# Changes to a minibinder against the ATP synthase epsilon chain

The target was the bacterial ATP synthase epsilon chain.

Target sequence: MKLQILTPKKVVLEEEIESITAPAKDGEITVLAHHTPLFTLLKEGIVKIKHDAKETFLSIGSGYLETDGKKVYLLVSSAYHQDEIDESELTKAHEEAKKKVKEAPTDKERHEAMATLRKSLIDIKLLQKVKKTKRSI

Starting binder sequence: HNGGEEEEERRRRYIIGREYTMRLMAILARDPSAEMKRAILNMLRSAAADAEGALRAFIESKIREIEAQ

Folding the sequences together gives this model.
């Protein structure tokens, strides 16, 4: 099953996978190959991808999942792959997001900055999940 | 003279961002529920906040289209 994860800025991931587990609006879902067509909204959270008994994690913003059983598309506001983790960069981005909320000149800009802040917290949760998984080995 | 590489990256970002935006517009057209409208607007607003130049303007025009409905 071919997975593509798309953000406004880039194609974050394009791989053959066995399954994807994602935070759908009504609860966590797992999509396998050859499933009936599925279309659902995604909440911000952690995505798990499985291939060859290897698990890979990403953090995502809110988005949309679409599959026809052969391809899976994730359209997400943001995504951060576990292999891109830099703890100091995540901490810096979190502090900058906090500053943007505090310094936002309008309610509209503050609302947008709050979304960025929430996502930075999920990115930190990704870091913690990756550390936990590596300890289990 | 980094103009060629920067221009190519800007062009690539525009193509991807436009595709993302138009896919969201197509999703909303198929399911114009209040829940879907709210979700798509949130995604487009986030994308516009991180975009610059022509891409930001394009996304903002699509946001205005939805808000006028």

Every structure and every statement about binding here comes from computation, not experiment.

## Step 1: Y20D

The Y20D variant was expected to bind much more weakly than the starting design. In the binder's first helix, Y20 had rested against target L6, T7, P8, L75 and V76 and hydrogen-bonded to the backbones of V76 and S77. The variant could not be placed reliably, probably because a short, charged aspartate cannot cover this largely nonpolar patch.

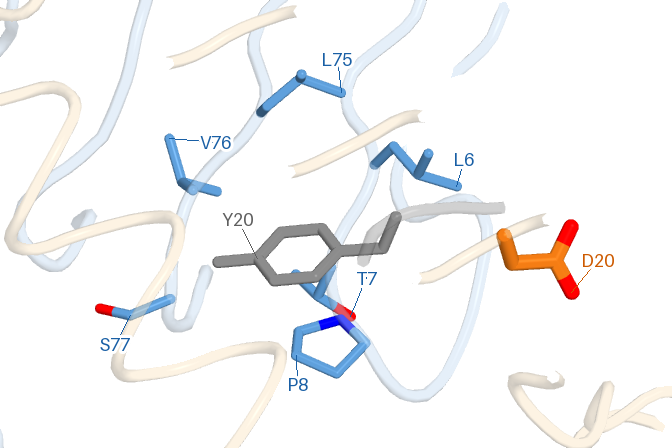
Y20D overlaid on the earlier pose near target L6, P8, L75 and V76, with the old side chain gray, the new one orange and target residues blue. These views use one predicted model apiece and draw its polar contacts as dashes; the description keeps to bonds found in a majority of the models.

## Step 2: R13Y

Adding R13Y made no appreciable difference to predicted binding, and it was not kept. R13, in the first helix, had only grazed target loop residues P8 and K9. Tyrosine leaned against K9 and binder R23 reached target Y73, while Y20 lost its hydrogen bond to V76.

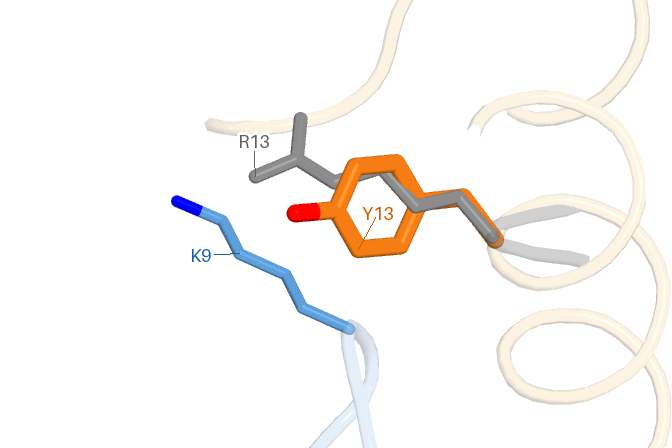
R13Y beside target K9.

## Step 3: A47N

The A47N change decreased the binder's predicted affinity. A47, in the second helix, had sat against target P8, and with asparagine no dependable pose emerged. A larger, polar group may fit poorly so close to the proline ring.

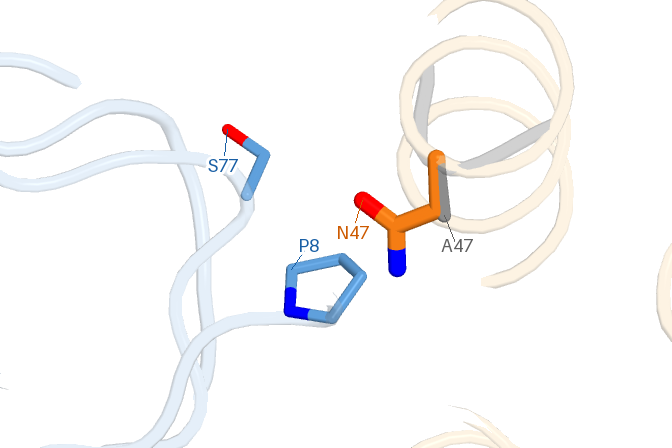
A47N overlaid on the earlier pose near target P8 and S77.

## Step 4: S46N

For S46N, expected binding was on par with the running best's, and serine stayed. This second-helix residue had just brushed target S77, and asparagine found no lasting partner, suggesting that the position contributed little. Elsewhere, binder E19, R23 and R30 met target L6, Y73 and F39, respectively, and Y20's bond to V76 disappeared.

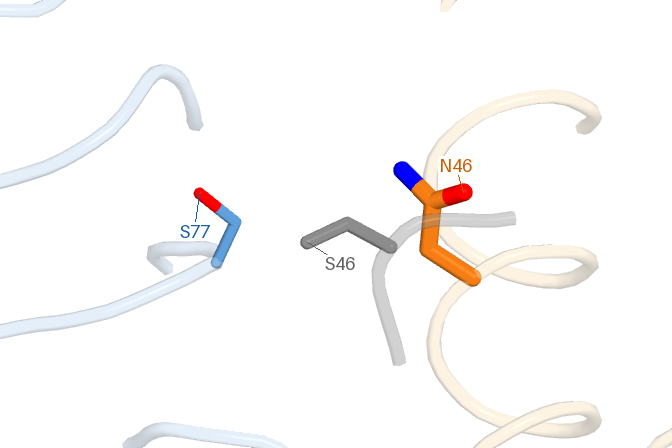
S46N near target S77.

## Step 5: A47L

Adding A47L made predicted binding weaker. Alanine's contact with target P8 gave way to an uncertain pose. Since polar asparagine and nonpolar leucine both fared poorly, size was the likelier problem: there seemed to be room for little more than a methyl group.

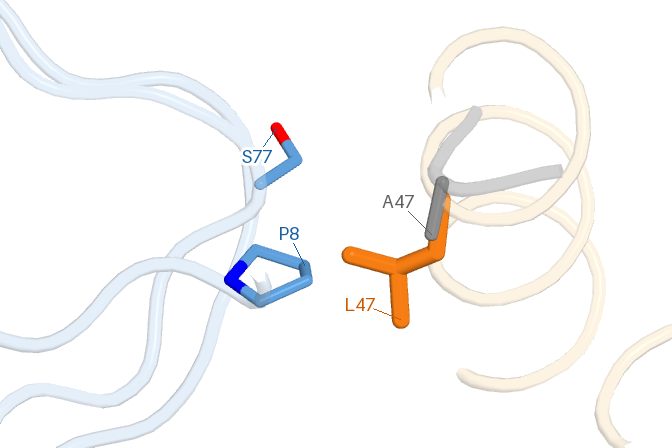
A47L near target P8 and S77.

## Step 6: G17N

The G17N change increased predicted affinity, and the variant became the running best. G17, in the first helix, had met target P8 through a hydrogen bond between their backbones. Asparagine lay against P8 instead, and binder E35 added close contact with target K25. Having a side chain here may have filled space beside the proline, and replacing flexible glycine may also have steadied the helix.

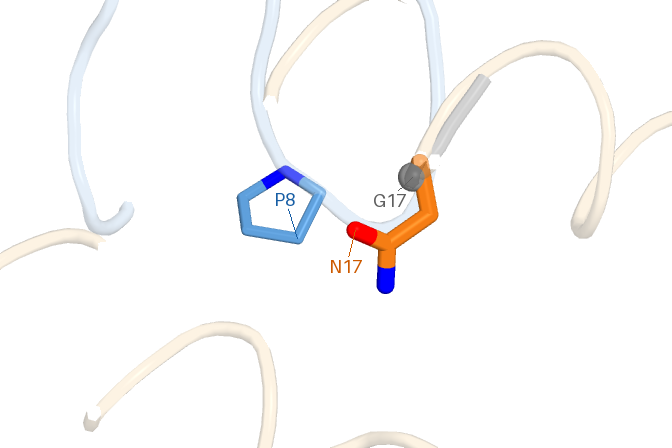
G17N beside target P8.

## Step 7: Y20W

The Y20W variant was expected to bind far more weakly than the running best. Tryptophan touched the same target residues as tyrosine (L6, T7, P8, L75 and V76) but lacked its hydrogen bond to the V76 backbone. Binder M43 lost contact with L75, although N17 gained a bond to the P8 backbone. The bulkier ring perhaps disturbed the fit around it.

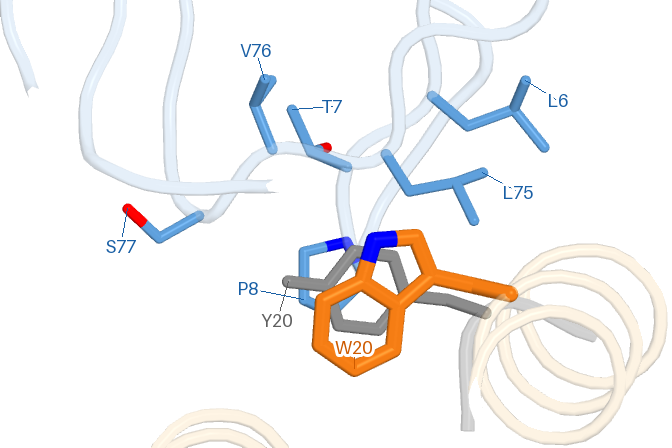
Y20W among target L6, T7, P8, L75, V76 and S77.

## Step 8: D50R

Adding D50R made predicted binding much weaker. D50, in the second helix, had lain against target K9, and the arginine variant had no trustworthy placement. Putting a long, positive side chain where a negative one had faced a lysine plausibly caused repulsion.

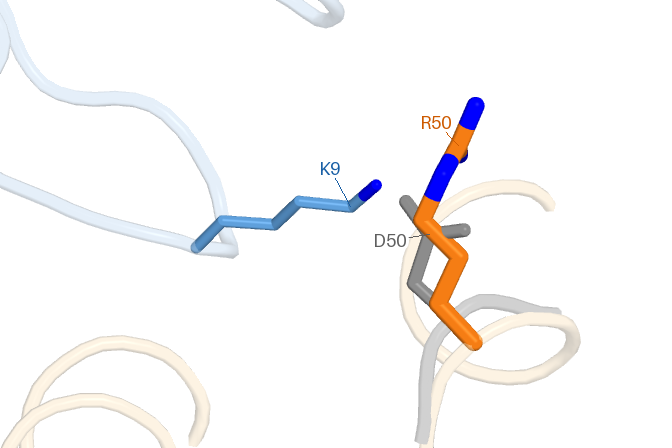
D50R overlaid on the earlier pose near target K9.

## Step 9: R13Q

The R13Q change sharply decreased predicted affinity. Arginine had skimmed target P8 and K9, whereas glutamine skimmed only K9. Binder Y20 lost its bond to V76 and M43 left L75, while N17 bonded to the P8 backbone and I27 reached F39. These modest shifts did not explain so large a drop.

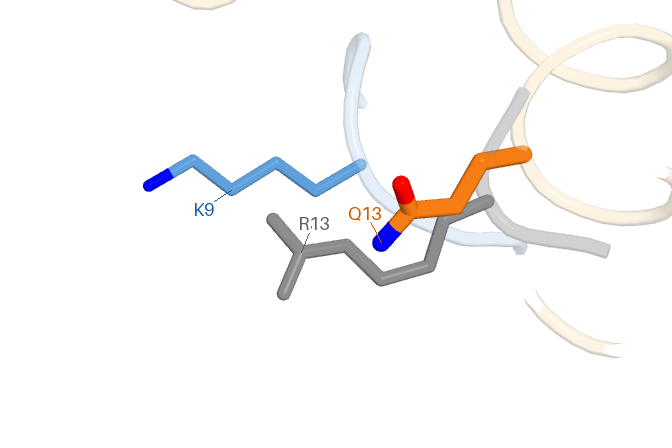
R13Q near target K9.

## Step 10: E35S

For E35S, expected binding was far below the running best's. E35, in the second helix, had touched target L41 and K25 and formed a salt bridge with the lysine. Serine has neither the reach nor the charge for that pairing, which may be why the variant's position on the target was unresolved.

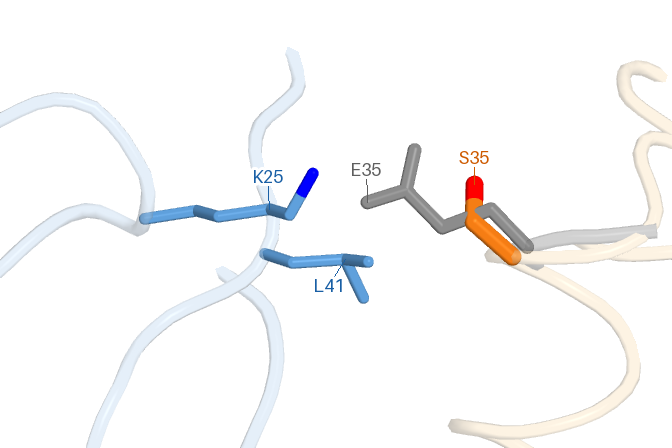
E35S overlaid on the earlier pose near target K25 and L41.

## Step 11: R13W

Adding R13W weakened predicted binding greatly. Where arginine had made only glancing contact, tryptophan pressed against target K9 and hydrogen-bonded to the P8 backbone, as did binder N17. The added contacts left the loss unexplained, particularly as another aromatic residue, tyrosine, had been tolerated here before G17N was adopted.

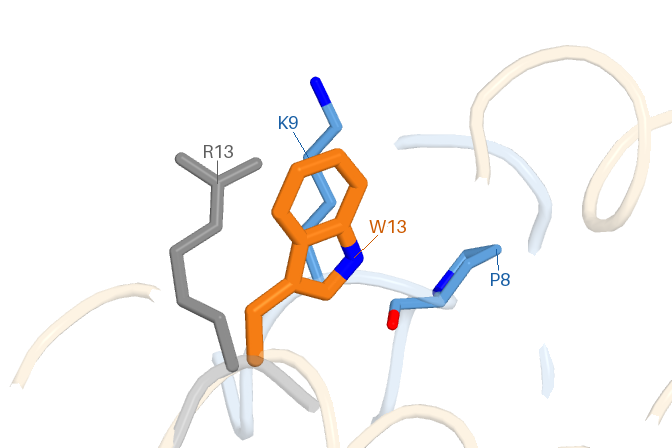
R13W beside target P8 and K9.

## Step 12: R23E

The R23E change left predicted affinity essentially unaltered and was not carried forward. Arginine and glutamate both lay against target L75 from the first helix, though Y20's bond to V76 was lost in the variant. The nonpolar stem the two side chains share apparently mattered more than the charge at the tip.

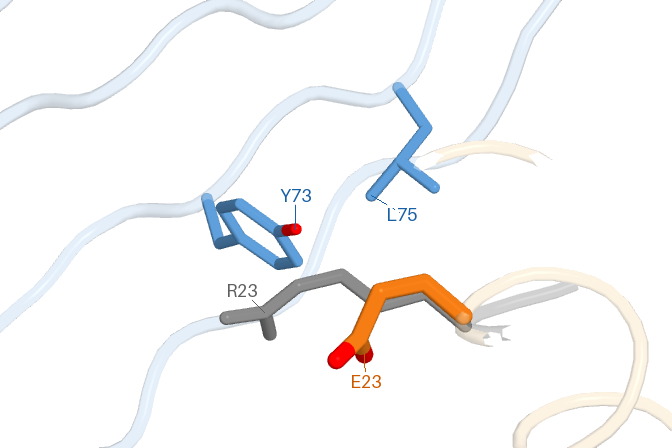
R23E near target Y73 and L75.

## Step 13: M43L

The M43L variant was expected to bind more strongly than the running best, and it took over with G17N+M43L. In the second helix, methionine had contacted target G63 and L75. Leucine kept G63 and exchanged L75 for S77, which binder S46 now also met. Glycine leaves the target backbone exposed, and leucine's compact, forked end may have suited that surface.

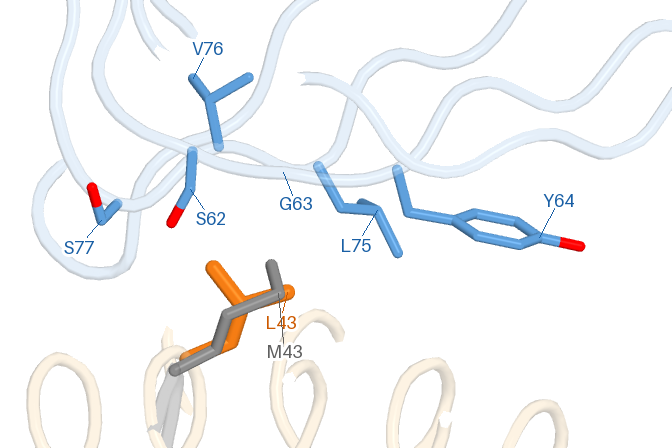
M43L near target G63, Y64, L75 and S77.

## Step 14: Y20W

Adding Y20W to this newer design again made predicted binding much weaker. Tryptophan covered the same target patch, from L6 and P8 to L75, without tyrosine's bond to V76. Binder S46 lost S77 and D50 lost P8, despite a new salt bridge from R23 to target E66. The V76 bond had also vanished in harmless steps, so ring size and shape seemed the better explanation.

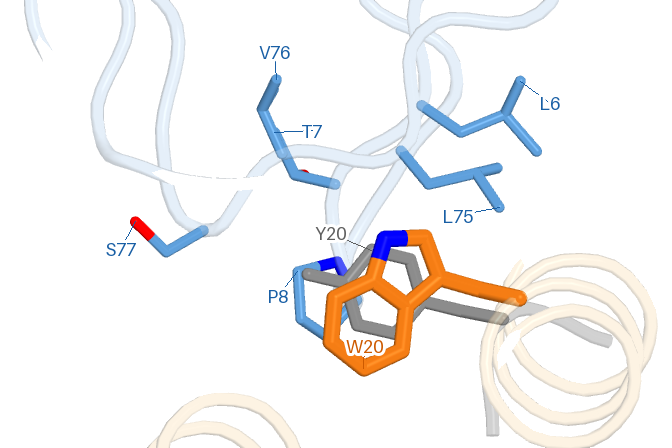
Y20W in the M43L background, among target L6, T7, P8, L75, V76 and S77.

## Step 15: I16Y

The I16Y change decreased predicted affinity. I16, in the first helix, had touched target K10. Tyrosine spread over L6, P8, K9, K10 and V11 and hydrogen-bonded to the backbones of T7, K10 and V11. Binder N17 also bonded to P8 and M36 reached Y64, but Y20 drew away from V76, S46 from S77 and D50 from P8. The large ring may have won its contacts by displacing the rest of the binder.

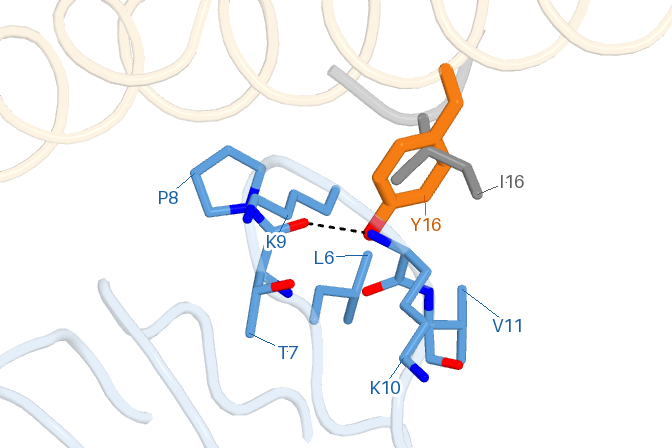
I16Y along target L6, T7, P8, K9, K10 and V11.

## Step 16: A39E

For A39E, expected binding was far weaker than the running best's. Glutamate, like alanine, contacted target L41 from the second helix, but binder S46 and D50 lost their contacts with S77 and P8. Holding a bulkier, charged group against a leucine was probably costly, and no salt bridge appeared in compensation.

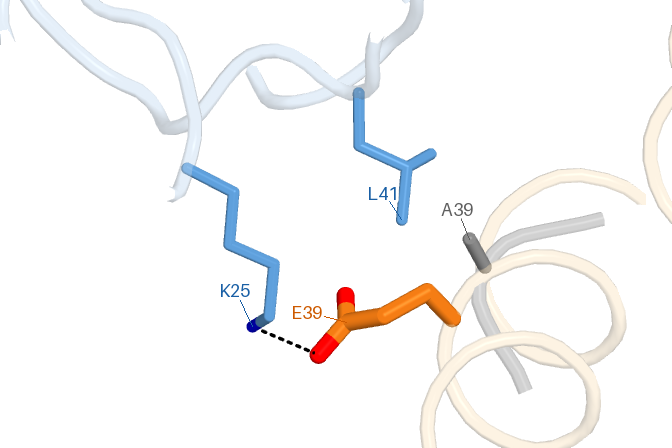
A39E near target K25 and L41.

## Step 17: L43I

Adding L43I made predicted binding much weaker. Leucine had fitted against target G63 and S77, yet its isomer gave no reliable complex. Isoleucine branches right next to the backbone, unlike leucine or methionine, and that bulk may have been awkward against this part of the target.

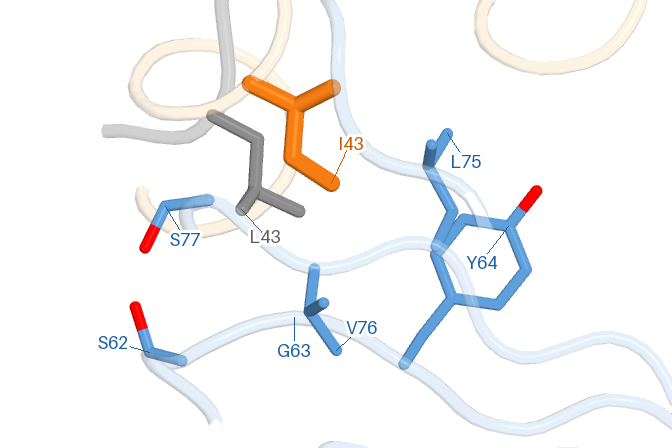
L43I overlaid near target G63, Y64, L75 and S77.

## Step 18: M36H

The M36H change increased predicted affinity and joined G17N+M43L in the running best. From the second helix, methionine had touched target L41. Histidine instead met the aromatic F39 and Y64 and hydrogen-bonded to Y64, a pairing likely to suit a flat ring with polar nitrogens.

Elsewhere, binder N17 bonded to the P8 backbone, E19 reached L6 and R23 formed a salt bridge with E66. Y20's bond to V76 was lost, as were the contacts of S46 with S77 and D50 with P8.

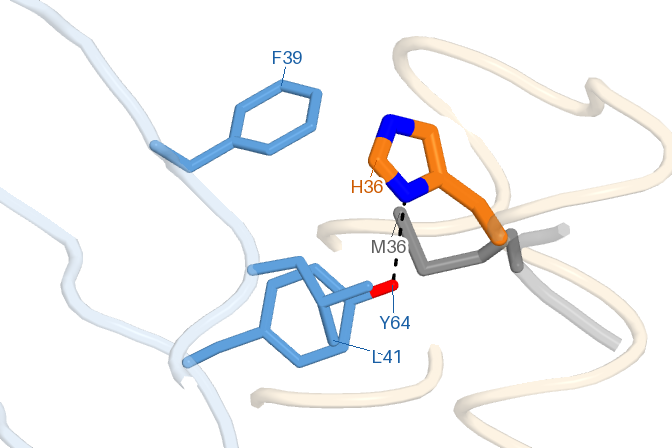
M36H near target F39, L41 and Y64.

## Step 19: D31W

The D31W variant was expected to bind more weakly than the running best. In the binder's loop between the first two helices, both aspartate and tryptophan touched target F39. With tryptophan, however, binder R30 lost F39, A39 lost L41 and N17 lost its bond to P8. The large ring may have crowded its neighbors without finding a new partner.

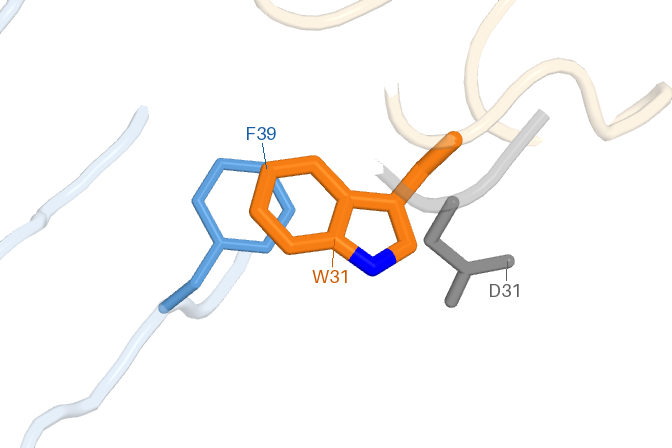
D31W beside target F39.

## The final design

The best design overall was G17N+M36H+M43L. Its complex was modelled with confidence, and its predicted binding was far stronger than the starting design's.

Final binder sequence: HNGGEEEEERRRRYIINREYTMRLMAILARDPSAEHKRAILNLLRSAAADAEGALRAFIESKIREIEAQ

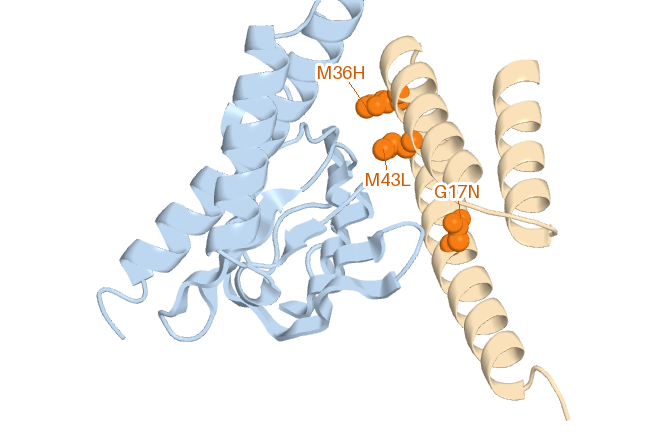
The final complex, with the target pale blue, the binder pale orange and the side chains that differ from the start as orange spheres.

## What this target wants from a binder

The predictions favored two helices fitted closely to the target's strands and the loop holding P8. Tyrosine was preferred at binder position 20, covering target L6, T7, P8, L75 and V76. Around P8, the preferred binder residues were asparagine at 17, a small alanine at 47 and isoleucine rather than tyrosine at 16.

On the target's aromatic patch, the predictions favored histidine at binder position 36 against F39 and Y64. Leucine did best at 43, beside target G63, Y64 and S77, and binder L24, I27, A39 and I40 gave further nonpolar cover to Y64. Acidic residues were preferred at 35 and 50, facing target K25 and K9. Positions 23 and 46 each tolerated the change tried, though only before M36H was adopted.

The predictions argued against extra bulk at binder positions 16, 20, 31 and 47, acidic residues at 20 and 39, isoleucine at 43, serine at 35 and arginine at 50. Arginine was best left at 13, for reasons the contacts did not reveal. Added contacts alone were a poor guide, since several variants gained them while losing predicted affinity.